# Shaping a minibinder against a Gloeothece N-acetyltransferase

The surface this binder covers belongs to a GCN5-related N-acetyltransferase from Gloeothece. It spans a helical stretch, neighbouring strands and their loops, mixing aromatic rings with polar and charged side chains. All structures and binding effects described here are predictions from a model, not experimental findings.

Target sequence: MEWNIRLANLEDFPQIHQLIKQVFEENSKYEMTEEGQKNFLLFIQTHELISRSQNGAEFWVCEADAKIVGVIEFAYYNHIYLYFVEKNYRGQGVGKALFNQIKTRVKGDITANSTAYALPVYLKLGFVQNGKLFTRKGISAYPVMYKRD

Starting binder, 86 residues: MKTEEEKLEEFKEQLKELFKKALKEKGLDEVTEEQIDELLEGAFEYYANIFFGGQNNYNEKIKYLNIVLPLKGKLVIVKVDLRKIQ

Computed backbone of the complex, before any changes:
Amino acid sequence: MEWNIRLANLEDFPQIHQLIKQVFEENSKYEMTEEGQKNFLLFIQTHELISRSQNGAEFWVCEADAKIVGVIEFAYYNHIYLYFVEKNYRGQGVGKALFNQIKTRVKGDITANSTAYALPVYLKLGFVQNGKLFTRKGISAYPVMYKRD
Amino acid sequence: MKTEEEKLEEFKEQLKELFKKALKEKGLDEVTEEQIDELLEGAFEYYANIFFGGQNNYNEKIKYLNIVLPLKGKLVIVKVDLRKIQ
Repeated sequence: MEWNIRLANLEDFPQIHQLIKQVFEENSKYEMTEEGQKNFLLFIQTHELISRSQNGAEFWVCEADAKIVGVIEFAYYNHIYLYFVEKNYRGQGVGKALFNQIKTRVKGDITANSTAYALPVYLKLGFVQNGKLFTRKGISAYPVMYKRD
Repeated sequence: MKTEEEKLEEFKEQLKELFKKALKEKGLDEVTEEQIDELLEGAFEYYANIFFGGQNNYNEKIKYLNIVLPLKGKLVIVKVDLRKIQ
């Protein structure tokens, strides 16, 4: 199966939005209150994604057959904001390839706020839990950290 | 001697006023207060994080934000000058 990792183009953001929304509908929303779902959906609007990309956020995508099948958003203070892989491409190294791209971009520790669903993925990548489960604006998350030398 | 929460609230109010000013200068009077509030609320913490972090961690003050909003089926970029935020 062939894919490649690249920086997102402006034209990619509608597909990025749809990918994230699809994963949200499949599983992520069930870890959120109604308020959390509303806030998350605002956060992933296409214009919001583009706006963050205009203000220092890097969006890296996995493209397979001209379709975006994975995305990672990485921004200042070495933080992963969004990290999603299309259902049919999970378990094939897409997520790891996206994360490896981020590792080439920074030297310091990398943080994220993981859902319960995503936590095993972060642990397998070498993240460790970095604090207690917390809830903010209706979204519960485990803080995780990938330590660098 | 301001708390982190007080700094964030002041930033939010200042950013909103600067964004309104930038909209008026661009002739975008059709943008409603509700649209402004939704747009800023969805992204406020991200903008605050890069603004305050840039001052503390990179020894640089972020000067501008390029806020993108949907308007009449198009995406419009509005440049907001942060240099006046103390």

Each step mutates the incumbent, the best design so far, and is compared with it.

## The binder's second helix

Step 1. Binder A43 only grazes target E48. What does the much larger ring of A43F do?

Result: The mutant underperforms the starting design by a wide margin in silico. The ring packs on target E48 and binder I62 meets target Y76, while binder N57 leaves target Y77. These shifts do not clearly explain the drop.

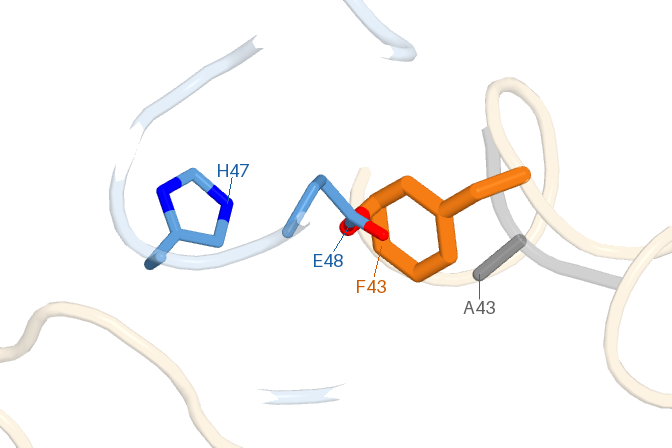
A43F beside target H47 and E48, with the old side chain gray, the new one orange and target residues blue. Here and below, any dashes link polar atoms that lie close in one sampled model; the text goes by what most predictions agree on, which may be fewer bonds.

Step 2. Binder L39 brushes target E48, binder E41 forms a salt bridge with target K137, and the backbone of binder G54 hydrogen-bonds to target Y77. How do L39F, E41Q and G54Y fare together?

Result: The trio outperforms the start in silico and becomes the incumbent. Binder F39 still barely reaches target E48, Q41 hydrogen-bonds to target N39 and packs on target L42, and Y54 lies against target Y76. The added packing may help, but no single mutation can be credited.

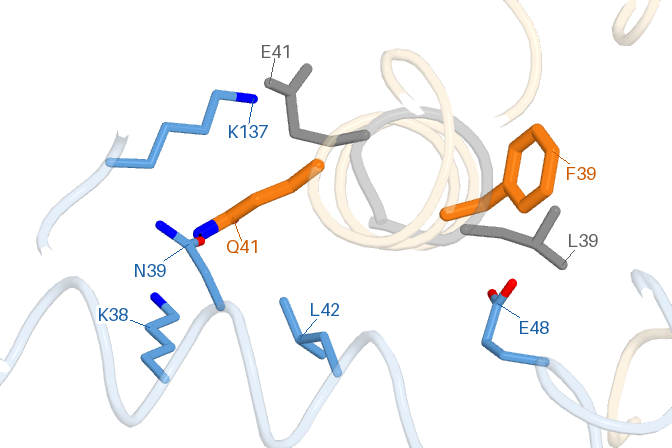
E41Q and L39F with target K38, N39, L42, E48 and K137.

Step 3. Binder F44 makes only glancing contact with target K137. What happens when F44D puts an acid near that lysine?

Result: In silico, the design badly underperforms the incumbent. The aspartate packs on K137 without forming a salt bridge, and binder E45 loses its bridges to target R136 and K137. The phenyl ring may help seat the helix in a way a small charged group cannot.

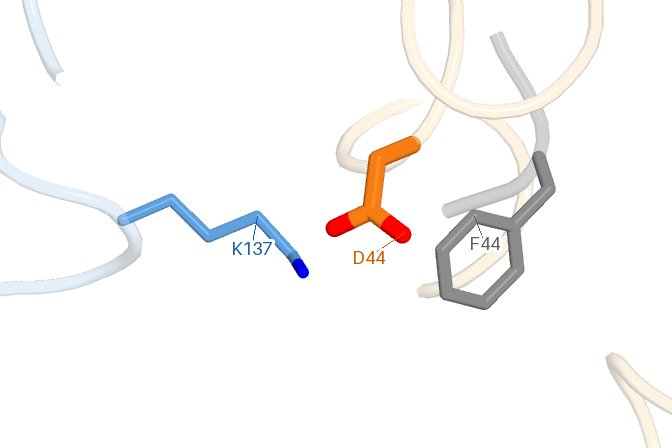
F44D next to target K137.

## The loop and first strand

Step 4. In the loop after the helix, binder Y58 rests on target Y76 and Y77. How does Y58D compare?

Result: It underperforms in silico. Aspartate keeps no stable contact with the target, probably because it lacks the broad face that fits against these tyrosines.

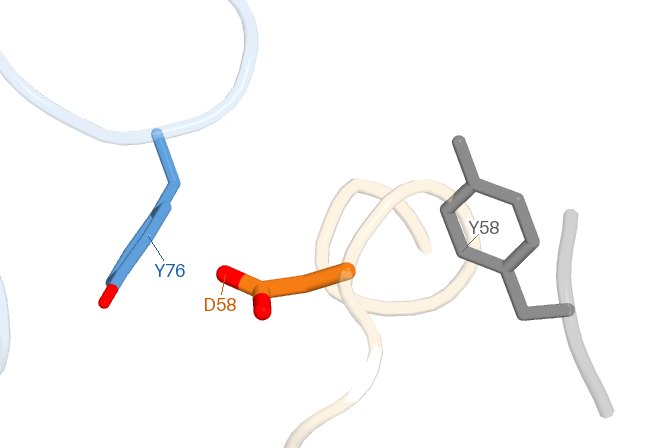
Y58D near target Y76, with the old binder laid onto the new pose.

Step 5. Binder L65, in the first strand, packs on target N55. What comes of shortening it with L65V?

Result: Valine underperforms leucine heavily in silico. It still touches N55, but binder Y58 slips off target Y77. A shorter side chain that branches near the backbone may support the neighbouring loop less well.

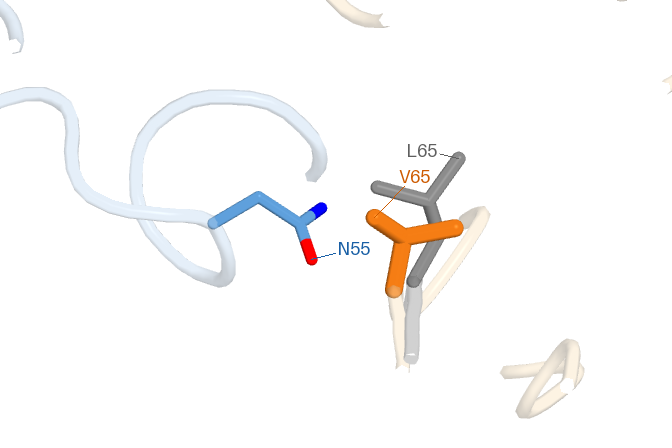
L65V against target N55.

## The helix along target residues 47 to 57

Step 6. Binder Y47 hydrogen-bonds to the backbone of target R52 and packs on target N55. Y47S keeps a hydroxyl and removes the ring; how does that play out?

Result: The mutant underperforms severely in silico, and the model cannot place it confidently on the target. Serine is probably too short to fill the space the ring occupies.

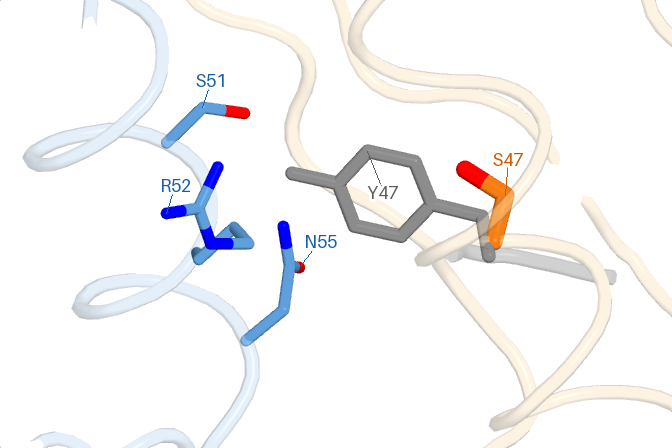
Y47S with target S51, R52 and N55.

Step 7. Binder Y46 nestles among target F43, R52 and Y81. What is the effect of Y46I, a nonpolar replacement?

Result: A large loss follows, with the design underperforming in silico and finding no reliable docking position. The site seems to need tyrosine's flat shape, its hydroxyl, or both.

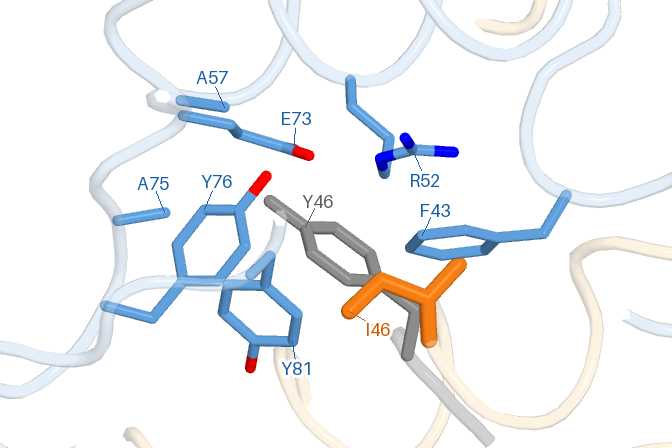
Y46I amid target F43, R52, A57, E73, A75, Y76 and Y81.

Step 8. Binder F39 scarcely touches target E48. What does a positive charge from F39K change?

Result: The two designs are about level in silico, so F39 stays. Lysine forms a salt bridge with target E48 and a hydrogen bond with target H47. The cost of stripping water from these charged groups may cancel the benefit of pairing them.

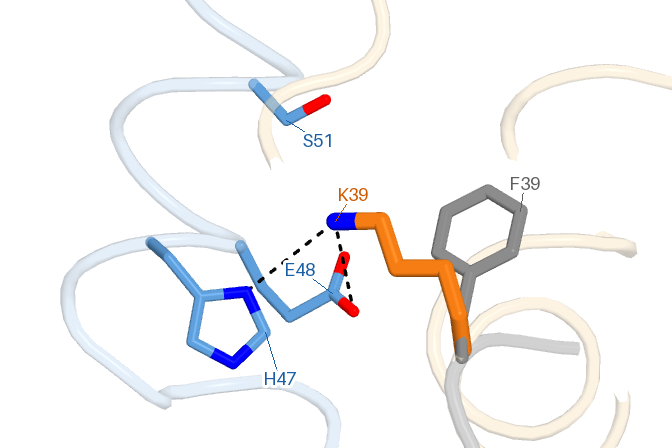
F39K near target H47, E48 and S51.

Step 9. Binder Y47 still meets the target's R52 backbone and N55. How does the long, flexible side chain of Y47M do there?

Result: Methionine also underperforms greatly in silico, leaving the binder's placement uncertain. Together with serine, this suggests that neither a hydroxyl nor nonpolar bulk alone replaces tyrosine.

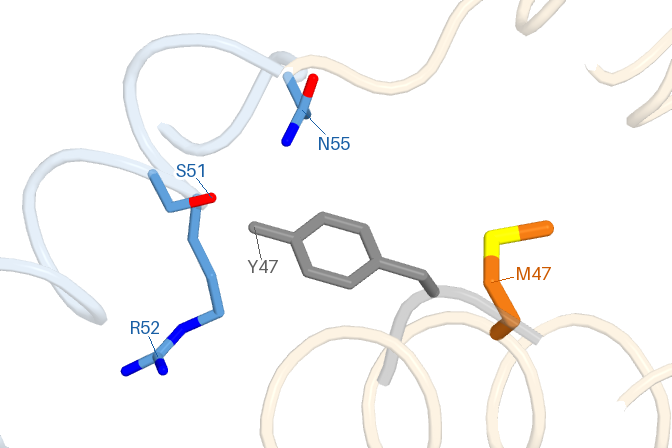
Y47M with target S51, R52 and N55.

Step 10. Binder A43 grazes target E48, Y46 packs on target F43, R52 and Y81, and Y54 covers target Y76. What do A43H, Y46W and Y54V do in combination?

Result: Together they underperform by a long way in silico, with no dependable model of the complex. Tryptophan may crowd the site at binder position 46, but any of the three could be responsible.

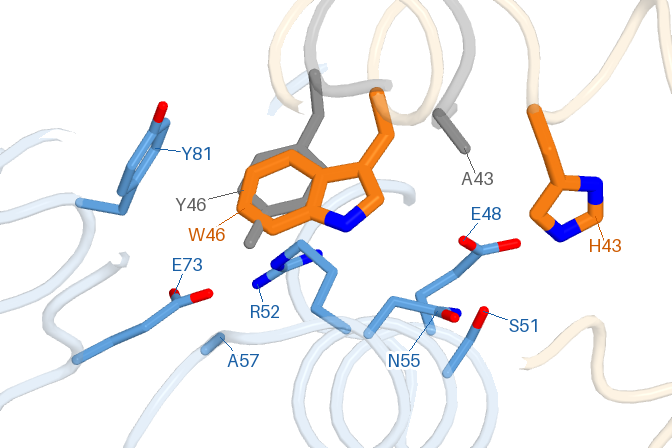
Y46W and A43H with target E48, S51, R52, N55, A57, E73 and Y81.

## The helix between target E48 and K137

Step 11. Binder E45 forms salt bridges with target R136 and K137 and packs on the lysine. What follows when E45W trades the charge for a large ring?

Result: The mutant outperforms the incumbent in silico and replaces it. Tryptophan shows no consistent target contact in this model, although binder Y46 regains hydrogen bonds to the backbone of target N55 and A57. The helix may settle better, but those bonds also appear in steps 5 and 8, so they do not fully explain the gain.

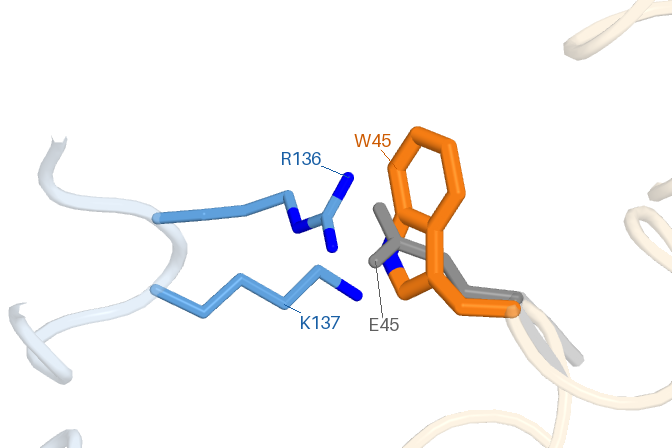
E45W beside target R136 and K137.

Step 12. Binder F39 now packs on target E48. Binder Y46 touches target R52, A75 and Y81 and bonds to the backbone of target N55 and A57, while binder Y47 bonds to target S51 and packs on N55. How does the set F39W, Y46W and Y47R fare?

Result: This combination underperforms sharply in silico and has no convincing bound arrangement. Changing both tyrosines is a plausible cause, though the mutations cannot be separated.

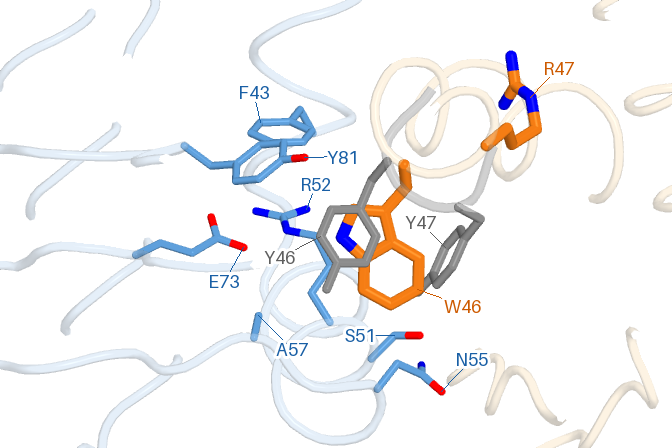
Y46W and Y47R with target F43, S51, R52, N55, A57, E73 and Y81.

Step 13. Binder A43 remains in faint contact with target E48. What does A43F do in the current incumbent?

Result: This time phenylalanine outperforms alanine in silico, and the mutation is kept. The ring packs on target R52, rather than E48 as in step 1. Binder F39 reaches target S51 and binder F44 settles on target R136 and K137, while binder Y47 and Y54 lose their target contacts. The intervening mutations probably let the helix sit so that the ring meets arginine, a good partner for an aromatic face. A mutation's value can depend on its neighbours.

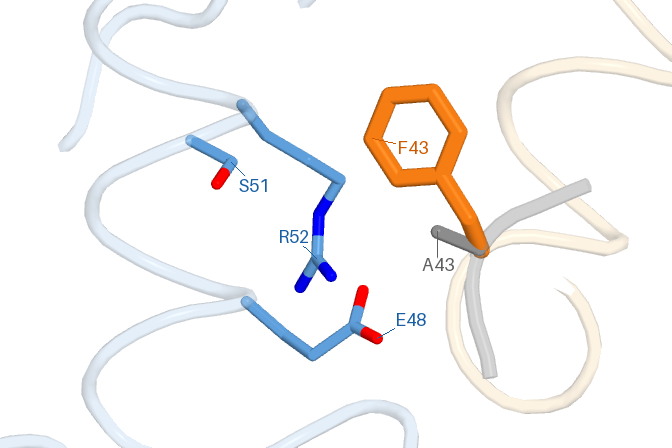
A43F with target E48, S51 and R52.

## The strands and the helix pocket

Step 14. Binder V68 packs on target I50 and S51, and its backbone hydrogen-bonds to S51. What does trimming it with V68A do?

Result: Alanine underperforms valine by a large margin in silico, and no trustworthy placement emerges. Valine's branches likely both cover I50 and steady the strand that makes the hydrogen bond.

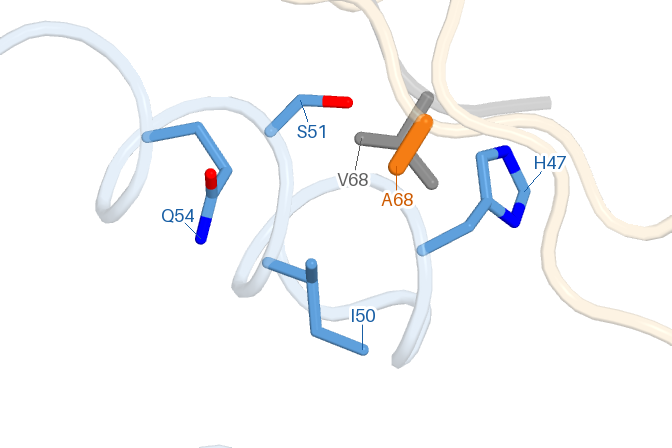
V68A facing target H47, I50, S51 and Q54.

Step 15. Binder L75, in the second strand, lightly brushes target H47 and I50. How does the bulkier L75F compare?

Result: It neither outperforms nor underperforms noticeably in silico, and leucine is retained. The ring packs on target T46, H47 and I50, so this edge seems to have room for bulk without rewarding it.

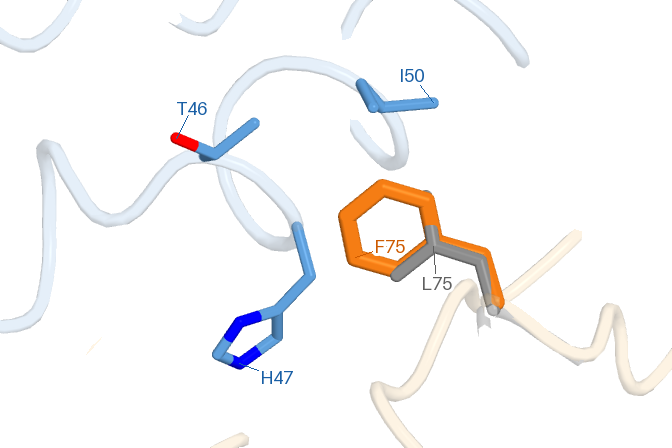
L75F against target T46, H47 and I50.

Step 16. Binder Y46 packs on target R52, A57, A75 and Y81 and bonds to the backbone of target N55 and A57. What happens with Y46R, another hydrogen-bond donor?

Result: Arginine underperforms drastically in silico, with the binder's position unresolved. A positive charge beside target R52 may be unfavorable, and the isoleucine result suggests that losing tyrosine's shape and hydroxyl is costly in itself.

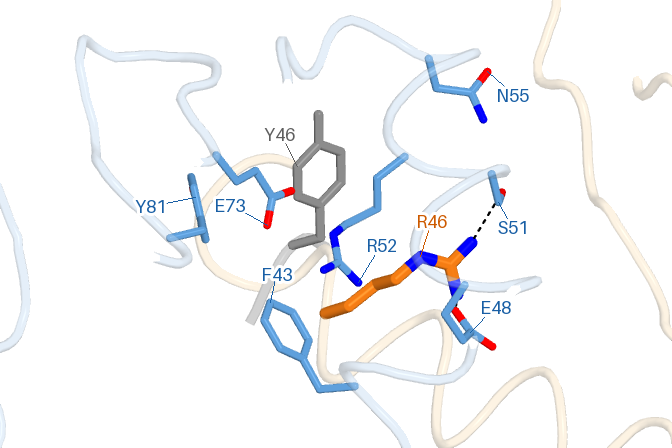
Y46R among target F43, E48, S51, R52, N55, E73 and Y81.

Step 17. Binder N66 hydrogen-bonds to target N55 through its backbone. What is the effect of removing its side chain with N66G?

Result: The design underperforms steeply in silico and cannot be docked with confidence. Glycine retains the backbone atoms, but its flexibility may loosen the strand that presents them.

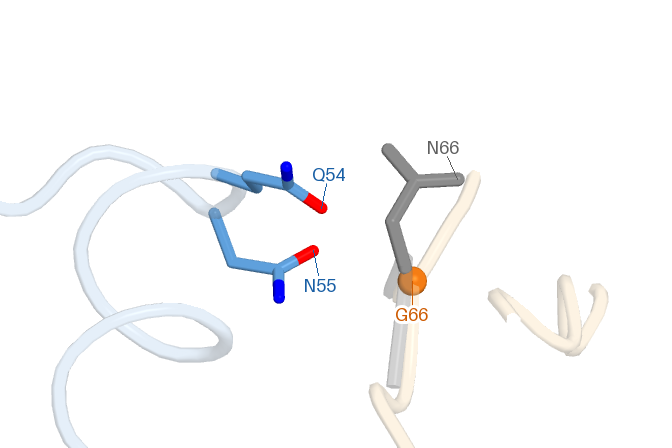
N66G near target Q54 and N55.

## The whole interface

The best design is the incumbent from step 13, carrying L39F, E41Q, A43F, E45W and G54Y. It far outperforms the start in silico, and its predicted interface is confident. In this model, binder W45 packs on target N39, F43, K137 and I139.

Final binder: MKTEEEKLEEFKEQLKELFKKALKEKGLDEVTEEQIDEFLQGFFWYYANIFFGYQNNYNEKIKYLNIVLPLKGKLVIVKVDLRKIQ

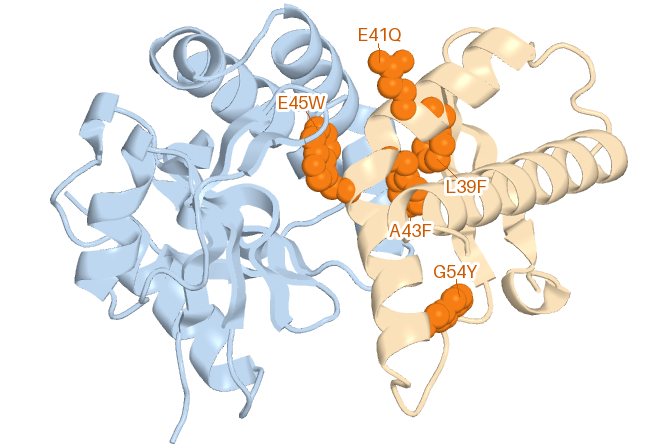
The final complex, with the target pale blue, the binder pale orange and side chains that differ from the start as orange spheres.

The predictions favor an aromatic helix face centred on binder Y46, whose ring packs among target R52, A57, A75 and Y81 and which hydrogen-bonds to the target backbone. Around it they favor phenylalanine at binder position 44 and tryptophan at 45, near target K137, and tyrosine at 58 against target Y77. Phenylalanine at 43 helps only in the later setting, where it reaches target R52. Tyrosine is also preferred at binder position 47, perhaps for structural support, since its target contacts fade in the final model.

Along the first strand, the predictions favor binder L65 against target N55, N66 holding its backbone toward that same residue, and V68 over target I50 and S51. Binder positions 39 and 75 appear more tolerant. The changes to avoid are shrinking those first-strand residues, replacing Y46 or Y47, and putting aspartate at 44 or 58. Salt bridges alone are a poor guide here: adding one to target E48 brings no predicted gain, while giving up those of binder E45 for tryptophan does.